A binder for this site on a bacterial DUF4258 domain-containing protein faces a chemically mixed surface. Acidic and basic side chains lie among tyrosines and aliphatic groups, spread over helices, strands and loops. The problem is to cover the nonpolar parts without stripping water from charged or hydrogen-bonding groups that then find no partner.

The target sequence is: MAANVLDQVRAAAAKKVLYLPHAVRQMSRPSRMISPAEVDAAIAAGELIEDYPEDVRGHSCLLLGSGDSGRPIHVVCAPKPDYLAIITAYIPHPEQWSADFKRRK

The binder is a nanobody (VHH), and its starting sequence is: EVQLVESGGGLVQPGRSLTLSCAASGSTSSGDYMGWYRQAPGKQRELVAAIWDGIIEYADSVKGRFTISRDNAKNSIYLQMNSLRPEDTALYYCARVTSDEPPSNYWGQGTQVTVSS

Co-folded model of the target and the binder:
């Protein structure tokens, strides 16, 4: 149980970060406008809050990070041998998430 | 409820072609991930080709020989397999991953492709 996917995420990101087209579209929504810098911060300093080992797109996970002005940022990503895939990123809605944005309502 | 049904598998000689089809029942989004995976006996299931909102990915082993395509009107994807080799022998599965969080995976039952002389 020692290896966690967050360590794999950070190791993969150090090699290369690739944004899937879906992620770019979700980050670019006018209500979000999430920057690559915010995603980088979530990878470097964020917290693993969900793990999806069964994701067909690859073992993926959900990170909670802090964006511009302290806004919560969720990033879904999958570590690959040679790169980190960014599957999506969004601003979690308080109607769907706990006050700390770590648990689903 | 989404169901995925594959068809088009069979026994073929090396160098020949096959076209696989996967029809999705129910409502699907054009932004959903859909793809082809394969599993040979005793091996892990591996990606063959995937399409996500018009963006296409291939495994290195099939680039230049296989082509994935999507017909949104029929909720279907296809895999054109040319220049088939014995190592392409496998059970081929259609897969879909929803854009929901957490992601939901859907698999078909598979269609057998056997490449043998």
């Amino acid at each position: 149980m020692a290896a966690n996917v967050l360590d794999q995420v950070r190791a993969a990101a150090a090699k290369k970060v690739l944004y899937l087209p879906h992620a770019v579209r979700q980050m670019s929504r006018p209500s979000r406008m999430i920057s690559p810098a915010e995603v980088d911060a979530a990878i470097a300093a964020g917290e693993l809050i969900e793990d999806y080992p069964e994701d067909v797109r690859g073992h993926s996970c959900l990170l909670l990070g802090s964006g511009d002005s302290g806004r919560p940022i969720h990033v879904v990503c999958a570590p690959k041998p040679d790169y980190l895939a960014i599957i999506t990123a969004y601003i979690p809605h308080p109607e769907q998430w706990s006050a700390d944005f770590k648990r689903r309502k | 409820e989404v169901q995925l049904v594959e068809s088009g598998g069979g026994l073929v000689q090396p160098g020949r072609s096959l076209t696989l089809s996967c029809a999705a029942s129910g409502s699907t989004s054009s932004g959903d991930y859909m793809g082809w995976y394969r599993q040979a006996p005793g091996k892990q299931r591996e990606l063959v080709a995937a399409i996500w909102d018009g963006i296409i990915e291939y495994a290195d082993s099939v680039k230049g020989r296989f082509t994935i395509s999507r017909d949104n009107a029929k909720n279907s994807i296809y895999l054109q397999m040319n220049s088939l080799r014995p190592e392409d022998t496998a059970l081929y599965y259609c897969a879909r991953v929803t854009s929901d969080e957490p992601p939901s995976n859907y698999w078909g039952q598979g269609t057998q492709v056997t490449v043998s002389s």

Every effect described here comes from comparing predicted interfaces, so structures and outcomes alike are computed, not measured. Each variant adds a mutation to the reference, meaning the best design so far, and is judged against it. Residues are numbered sequentially along each chain, not by an antibody scheme.

N105I, in CDR3, gives a poorer predicted binder than the starting design. Binder Asn105 hydrogen-bonds to the backbone of target Glu54 and Val56 and rests against that valine. An isoleucine side chain cannot make these bonds, which probably explains the loss, although the variant is not placed reliably enough for its contacts to be read. The starting design remains the reference.

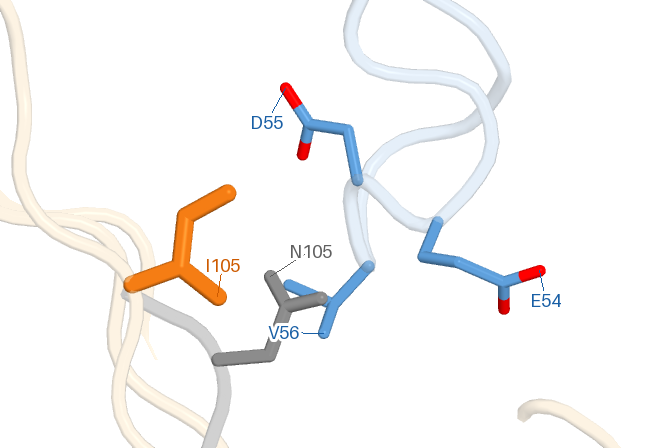
N105I beside target Glu54, Asp55 and Val56, with the old side chain in gray, the new one in orange and target residues in blue. Here and below, any dashes link polar atoms that lie close in one sampled model; the text goes by what most predictions agree on, which may be fewer bonds.

P102T, also in CDR3, is predicted to be tolerated, with essentially no change. The proline lies against target Tyr52, whereas the threonine touches target Arg104 and forms a hydrogen bond with it. One interaction seems to compensate for the other, and the reference keeps its proline.

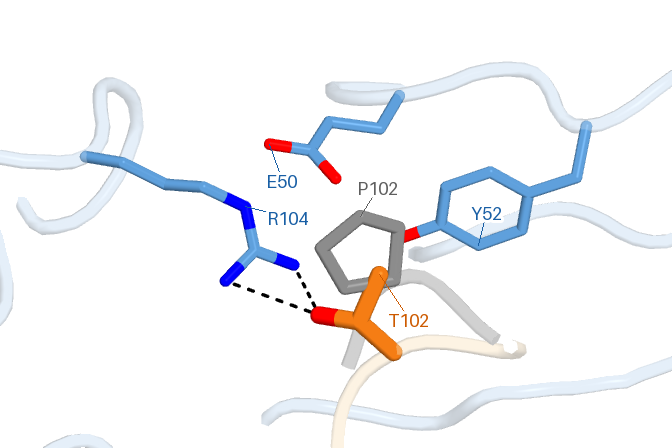
P102T with target Glu50, Tyr52 and Arg104.

With W52Y in CDR2, predicted affinity rises. The tryptophan sits against target Leu20, Arg57 and Ile87, while the tyrosine has no consistent partner at this stage. The nanobody shifts, however, so that binder Tyr33 and Ala95 reach target Val56 and binder Glu101 forms a salt bridge with target Arg32. The benefit may therefore come from the repositioning that a smaller ring allows. This variant becomes the reference.

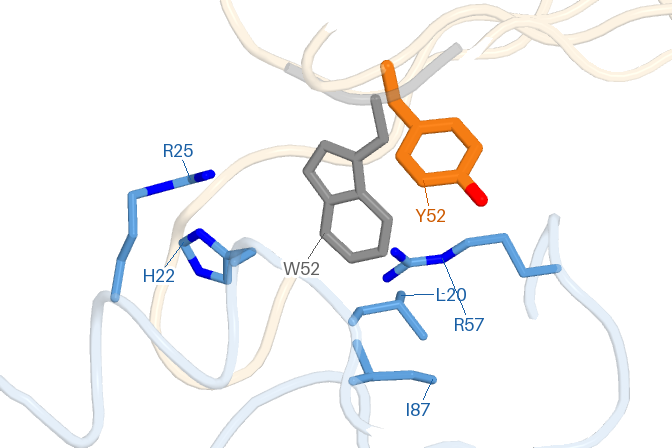
W52Y among target Leu20, His22, Arg25, Arg57 and Ile87.

P102L comes out far behind in the prediction. In the shifted reference, binder Pro102 lies against target Trp97 and Arg104. The leucine variant has no dependable placement, so its contacts offer no explanation. Proline restricts the backbone and presents a compact ring, and a longer, more mobile side chain may upset both the loop's shape and its fit. Pro102 stays.

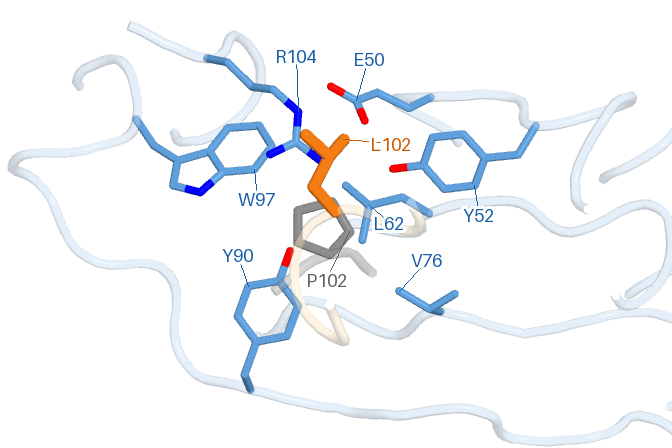
P102L and its target surroundings, including Tyr52, Tyr90, Trp97 and Arg104.

At the next position, P103N is predicted to be severely damaging. Binder Pro103 contacts target Val76 and Thr88, whose methyl groups suit its nonpolar ring. With asparagine, the arrangement of the complex becomes uncertain. A plausible reading is that the polar amide is a poor match for that surface and also leaves CDR3 less constrained. The mutation is dropped.

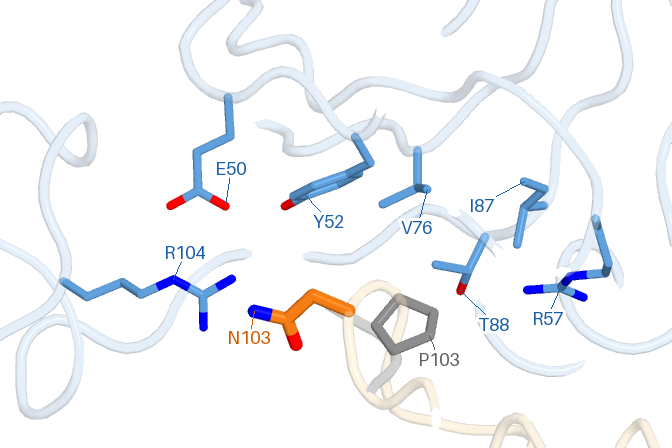
P103N laid onto the reference pose, near target Tyr52, Val76, Thr88 and Arg104.

V97I, in CDR3, is predicted to diminish binding. Valine and isoleucine both touch target Val56 and Arg57, but elsewhere binder Pro103 loses its contact with target Val76. The extra carbon finds no new partner and may nudge the rest of the loop, suggesting that there is little spare room here. Val97 is retained.

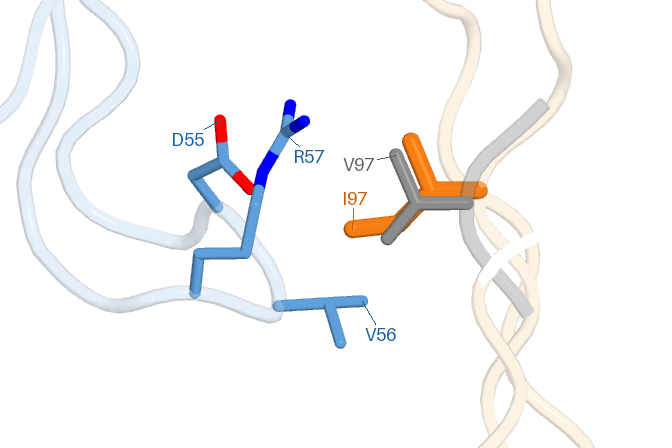
V97I next to target Asp55, Val56 and Arg57.

Y33S, in CDR1, makes a better predicted binder. The tyrosine touches target Val56 and Arg57, while the serine keeps only Arg57, and the nanobody moves again. Binder framework residue Tyr37 exchanges its hydrogen bond to the backbone of target Val56 for bonds to the backbone of Glu54 and Asp55, and also leans on Glu54. Binder Ala95 and Val97 let go of Val56. Removing the ring apparently lets this target loop settle more favorably against the framework. Y33S is carried forward with W52Y.

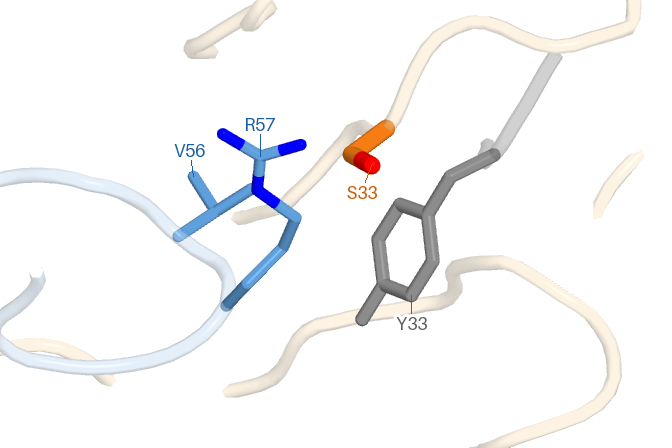
Y33S facing target Val56 and Arg57.

When E101R is introduced in CDR3, predicted affinity falls. Binder Glu101 pairs with target Arg32 and lies against target Tyr90, but the arginine makes no lasting contact, as might be expected when like charges meet. Binder Asp53 and Ser99 pick up target His22, and binder Asn105 bonds to the backbone of target Glu54. These gains evidently do not cover the loss of the salt bridge, of a hydrogen bond that binder Tyr52 now makes to target Lys80 in the reference, and of the contact between binder Pro102 and target Arg104. The reference is unchanged.

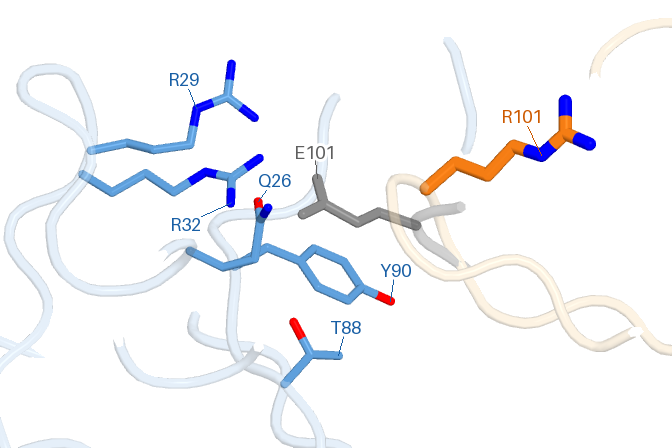
E101R with target Gln26, Arg29, Arg32, Thr88 and Tyr90.

E101P yields a much poorer predicted binder and is set aside. Proline still touches target Tyr90 but cannot pair with Arg32. The effects spread: binder Tyr37, Leu47 and Pro102 lose their packing against target Glu54, Val56 and Trp97, respectively, while binder Val97 gains target Val56 and binder Ser99 gains target His22. Besides removing the charge, a third consecutive proline may force CDR3 into a less suitable shape.

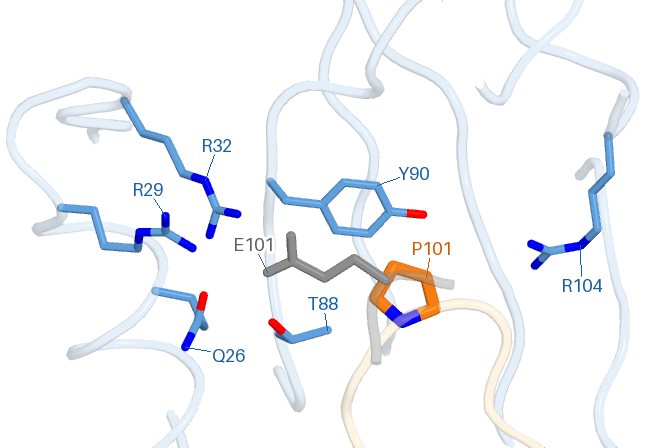
E101P near target Arg32, Thr88, Tyr90 and Arg104.

E101W is predicted to diminish binding sharply. The indole has no negative charge to offer target Arg32 and needs much more space, though no trustworthy model of the complex shows where it goes. Basic, cyclic and aromatic replacements all trail glutamate, which points to the salt bridge as a valuable feature. Glu101 remains in the reference.

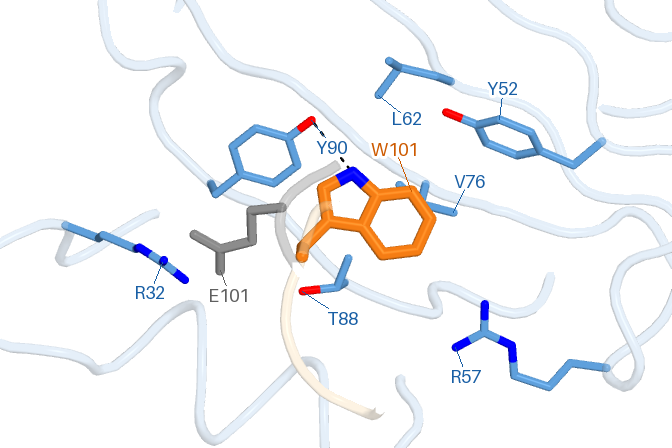
E101W amid target residues including Arg32, Tyr52, Arg57 and Tyr90.

Back in CDR2, Y52D sends predicted affinity steeply down. In the current reference, binder Tyr52 rests on target Leu20 and Arg57 and hydrogen-bonds to both the Arg57 backbone and Lys80. Aspartate replaces all this with a salt bridge to Arg57, and the binder changes position. Binder Ile55 meets target Pro21, and binder Ala95 and Val97 return to target Val56. Meanwhile, binder Ser33 leaves target Arg57 and binder Tyr37 loses its hold on target Glu54. Charge pairing alone seems unable to replace the ring's reach and packing, so the tyrosine is kept.

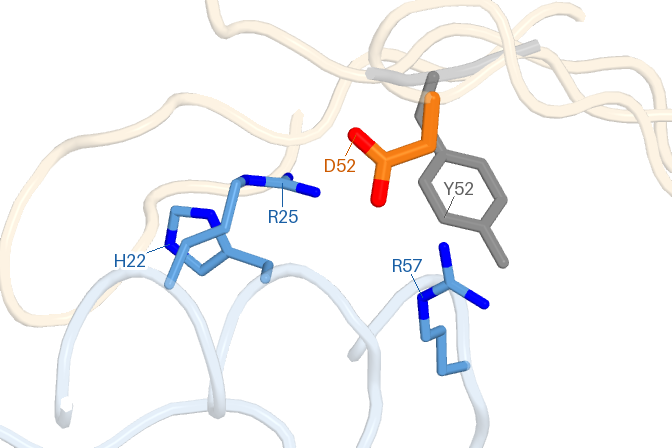
Y52D, with the reference binder laid onto the variant's pose, beside target His22, Arg25 and Arg57.

N105F comes out ahead in the prediction. By this stage binder Asn105 only grazes target Glu54 and no longer makes the backbone hydrogen bonds it had at the start. Phenylalanine reaches target Tyr52 and Asp55, putting an aromatic ring against another at little apparent cost. The contrast with N105I could reflect side-chain shape, the changed pose or both, because the two mutations are made in different references. This variant is the new reference.

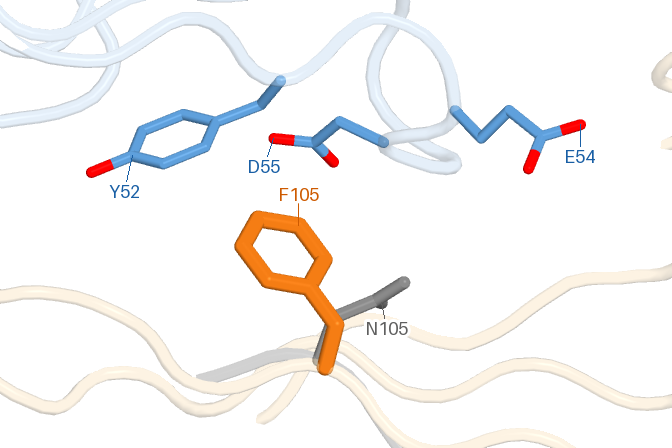
N105F alongside target Tyr52, Glu54 and Asp55.

Y52W, which restores the binder's starting residue, is predicted to be highly damaging. Tryptophan preserves the packing against target Leu20 and Arg57 but makes neither of tyrosine's hydrogen bonds, to the Arg57 backbone and to Lys80. Next door, binder Asp53 loses its salt bridge with target Arg25. An aromatic surface appears insufficient without the phenol's size and hydroxyl group, and the reversion is not adopted.

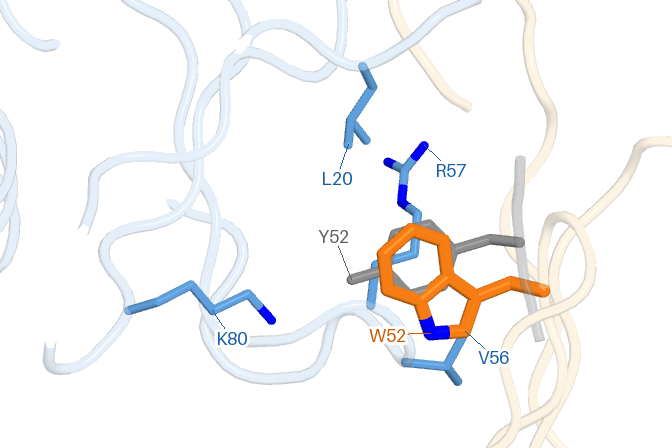
Y52W with target Leu20, Val56, Arg57 and Lys80.

The Y52K variant falls well behind the reference in the prediction. Its position on the target is too uncertain to interpret. On chemical grounds, lysine gives up the ring and would bring a positive charge close to target Arg57 and Lys80. The binder keeps Tyr52, the only residue tried here that combines packing with hydrogen bonds to both of those partners.

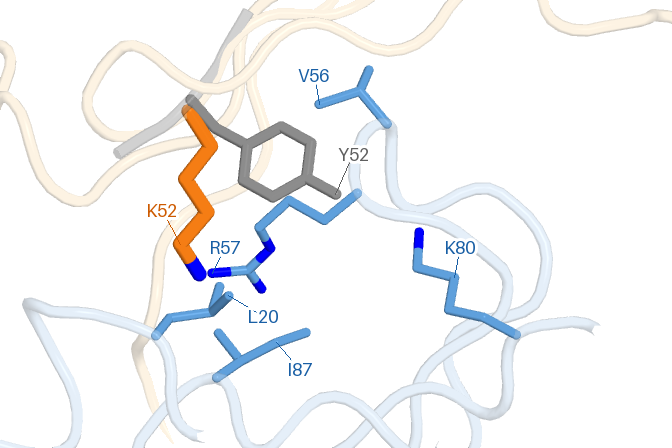
Y52K laid onto the reference pose, among target Leu20, Val56, Arg57, Lys80 and Ile87.

P102W lowers predicted affinity. Tryptophan maintains proline's contacts with target Trp97 and Arg104, extends to Tyr90 and Gln96, and hydrogen-bonds to Tyr90 through its own backbone. Binder Ser99 also gains interactions with target His22 and Arg57. These contacts do not account for the result. Loss of proline's backbone restraint may matter in this pose, as P102L also suggests, even though threonine is tolerated in the starting one. The proline is retained.

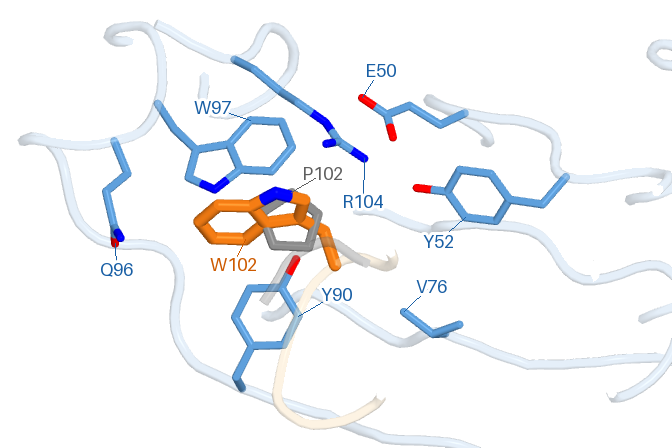
P102W surrounded by target residues including Tyr90, Gln96, Trp97 and Arg104.

V97Q produces a far poorer predicted binder and is not carried forward. Binder Val97 now lies against target Asp55 and Arg57. Glutamine keeps both contacts and adds hydrogen bonds to Asp55 and the backbone of target Val56, so the contacts alone leave the drop unexplained. The new bonds may not repay the cost of dehydrating and ordering a longer polar side chain. Together with V97I, this suggests a position suited to something small and nonpolar.

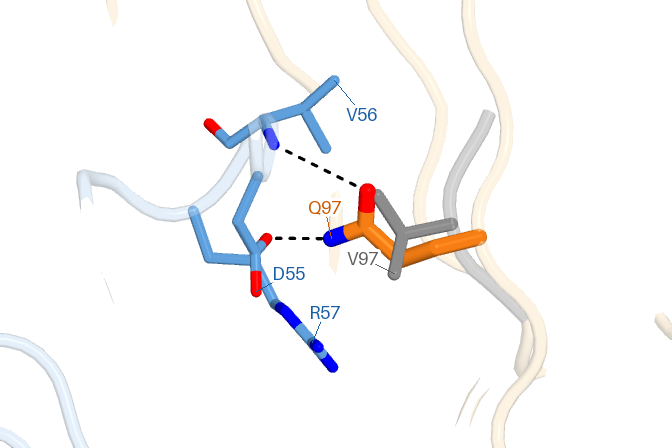
V97Q beside target Asp55, Val56 and Arg57.

The best design overall combines Y33S, W52Y and N105F. It is a far better predicted binder than the starting design, and its interface is modelled with confidence.

Its sequence is: EVQLVESGGGLVQPGRSLTLSCAASGSTSSGDSMGWYRQAPGKQRELVAAIYDGIIEYADSVKGRFTISRDNAKNSIYLQMNSLRPEDTALYYCARVTSDEPPSFYWGQGTQVTVSS

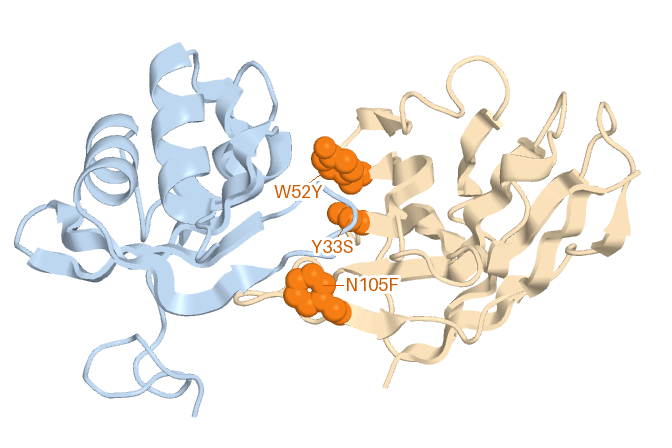
The whole final complex, with the target in pale blue, the binder in pale orange and the side chains changed by Y33S, W52Y and N105F as orange spheres.

The predictions favor a binder that wraps the target loop from Glu54 to Arg57 with both framework and CDR residues. Binder Tyr37 hydrogen-bonds to that loop's backbone. Target Glu54 pairs with binder Arg45 and touches binder Trp107, while binder Leu47 and Ala50 cover target Val56. None of those binder positions is varied, so their roles rest on the modelled structure. Beside target Arg57, compact side chains are preferred, with serine ahead of tyrosine at binder position 33 and valine ahead of isoleucine and glutamine at 97.

In CDR2, the predictions favor tyrosine at 52, which provides both packing and hydrogen bonds, accompanied by binder Asp53 and Glu57 opposite target Arg25 and Lys80. In CDR3, they favor glutamate at 101 for target Arg32, prolines at 102 and 103 near target Arg104, and phenylalanine at 105 against target Tyr52. They argue against positive charges facing the target's basic residues, tryptophan or a charged side chain at 52, bulky replacements at 102, and polar amides at 97 or 103. Extra contacts do not by themselves raise predicted affinity, and a position's preferences are worth reassessing whenever the pose moves.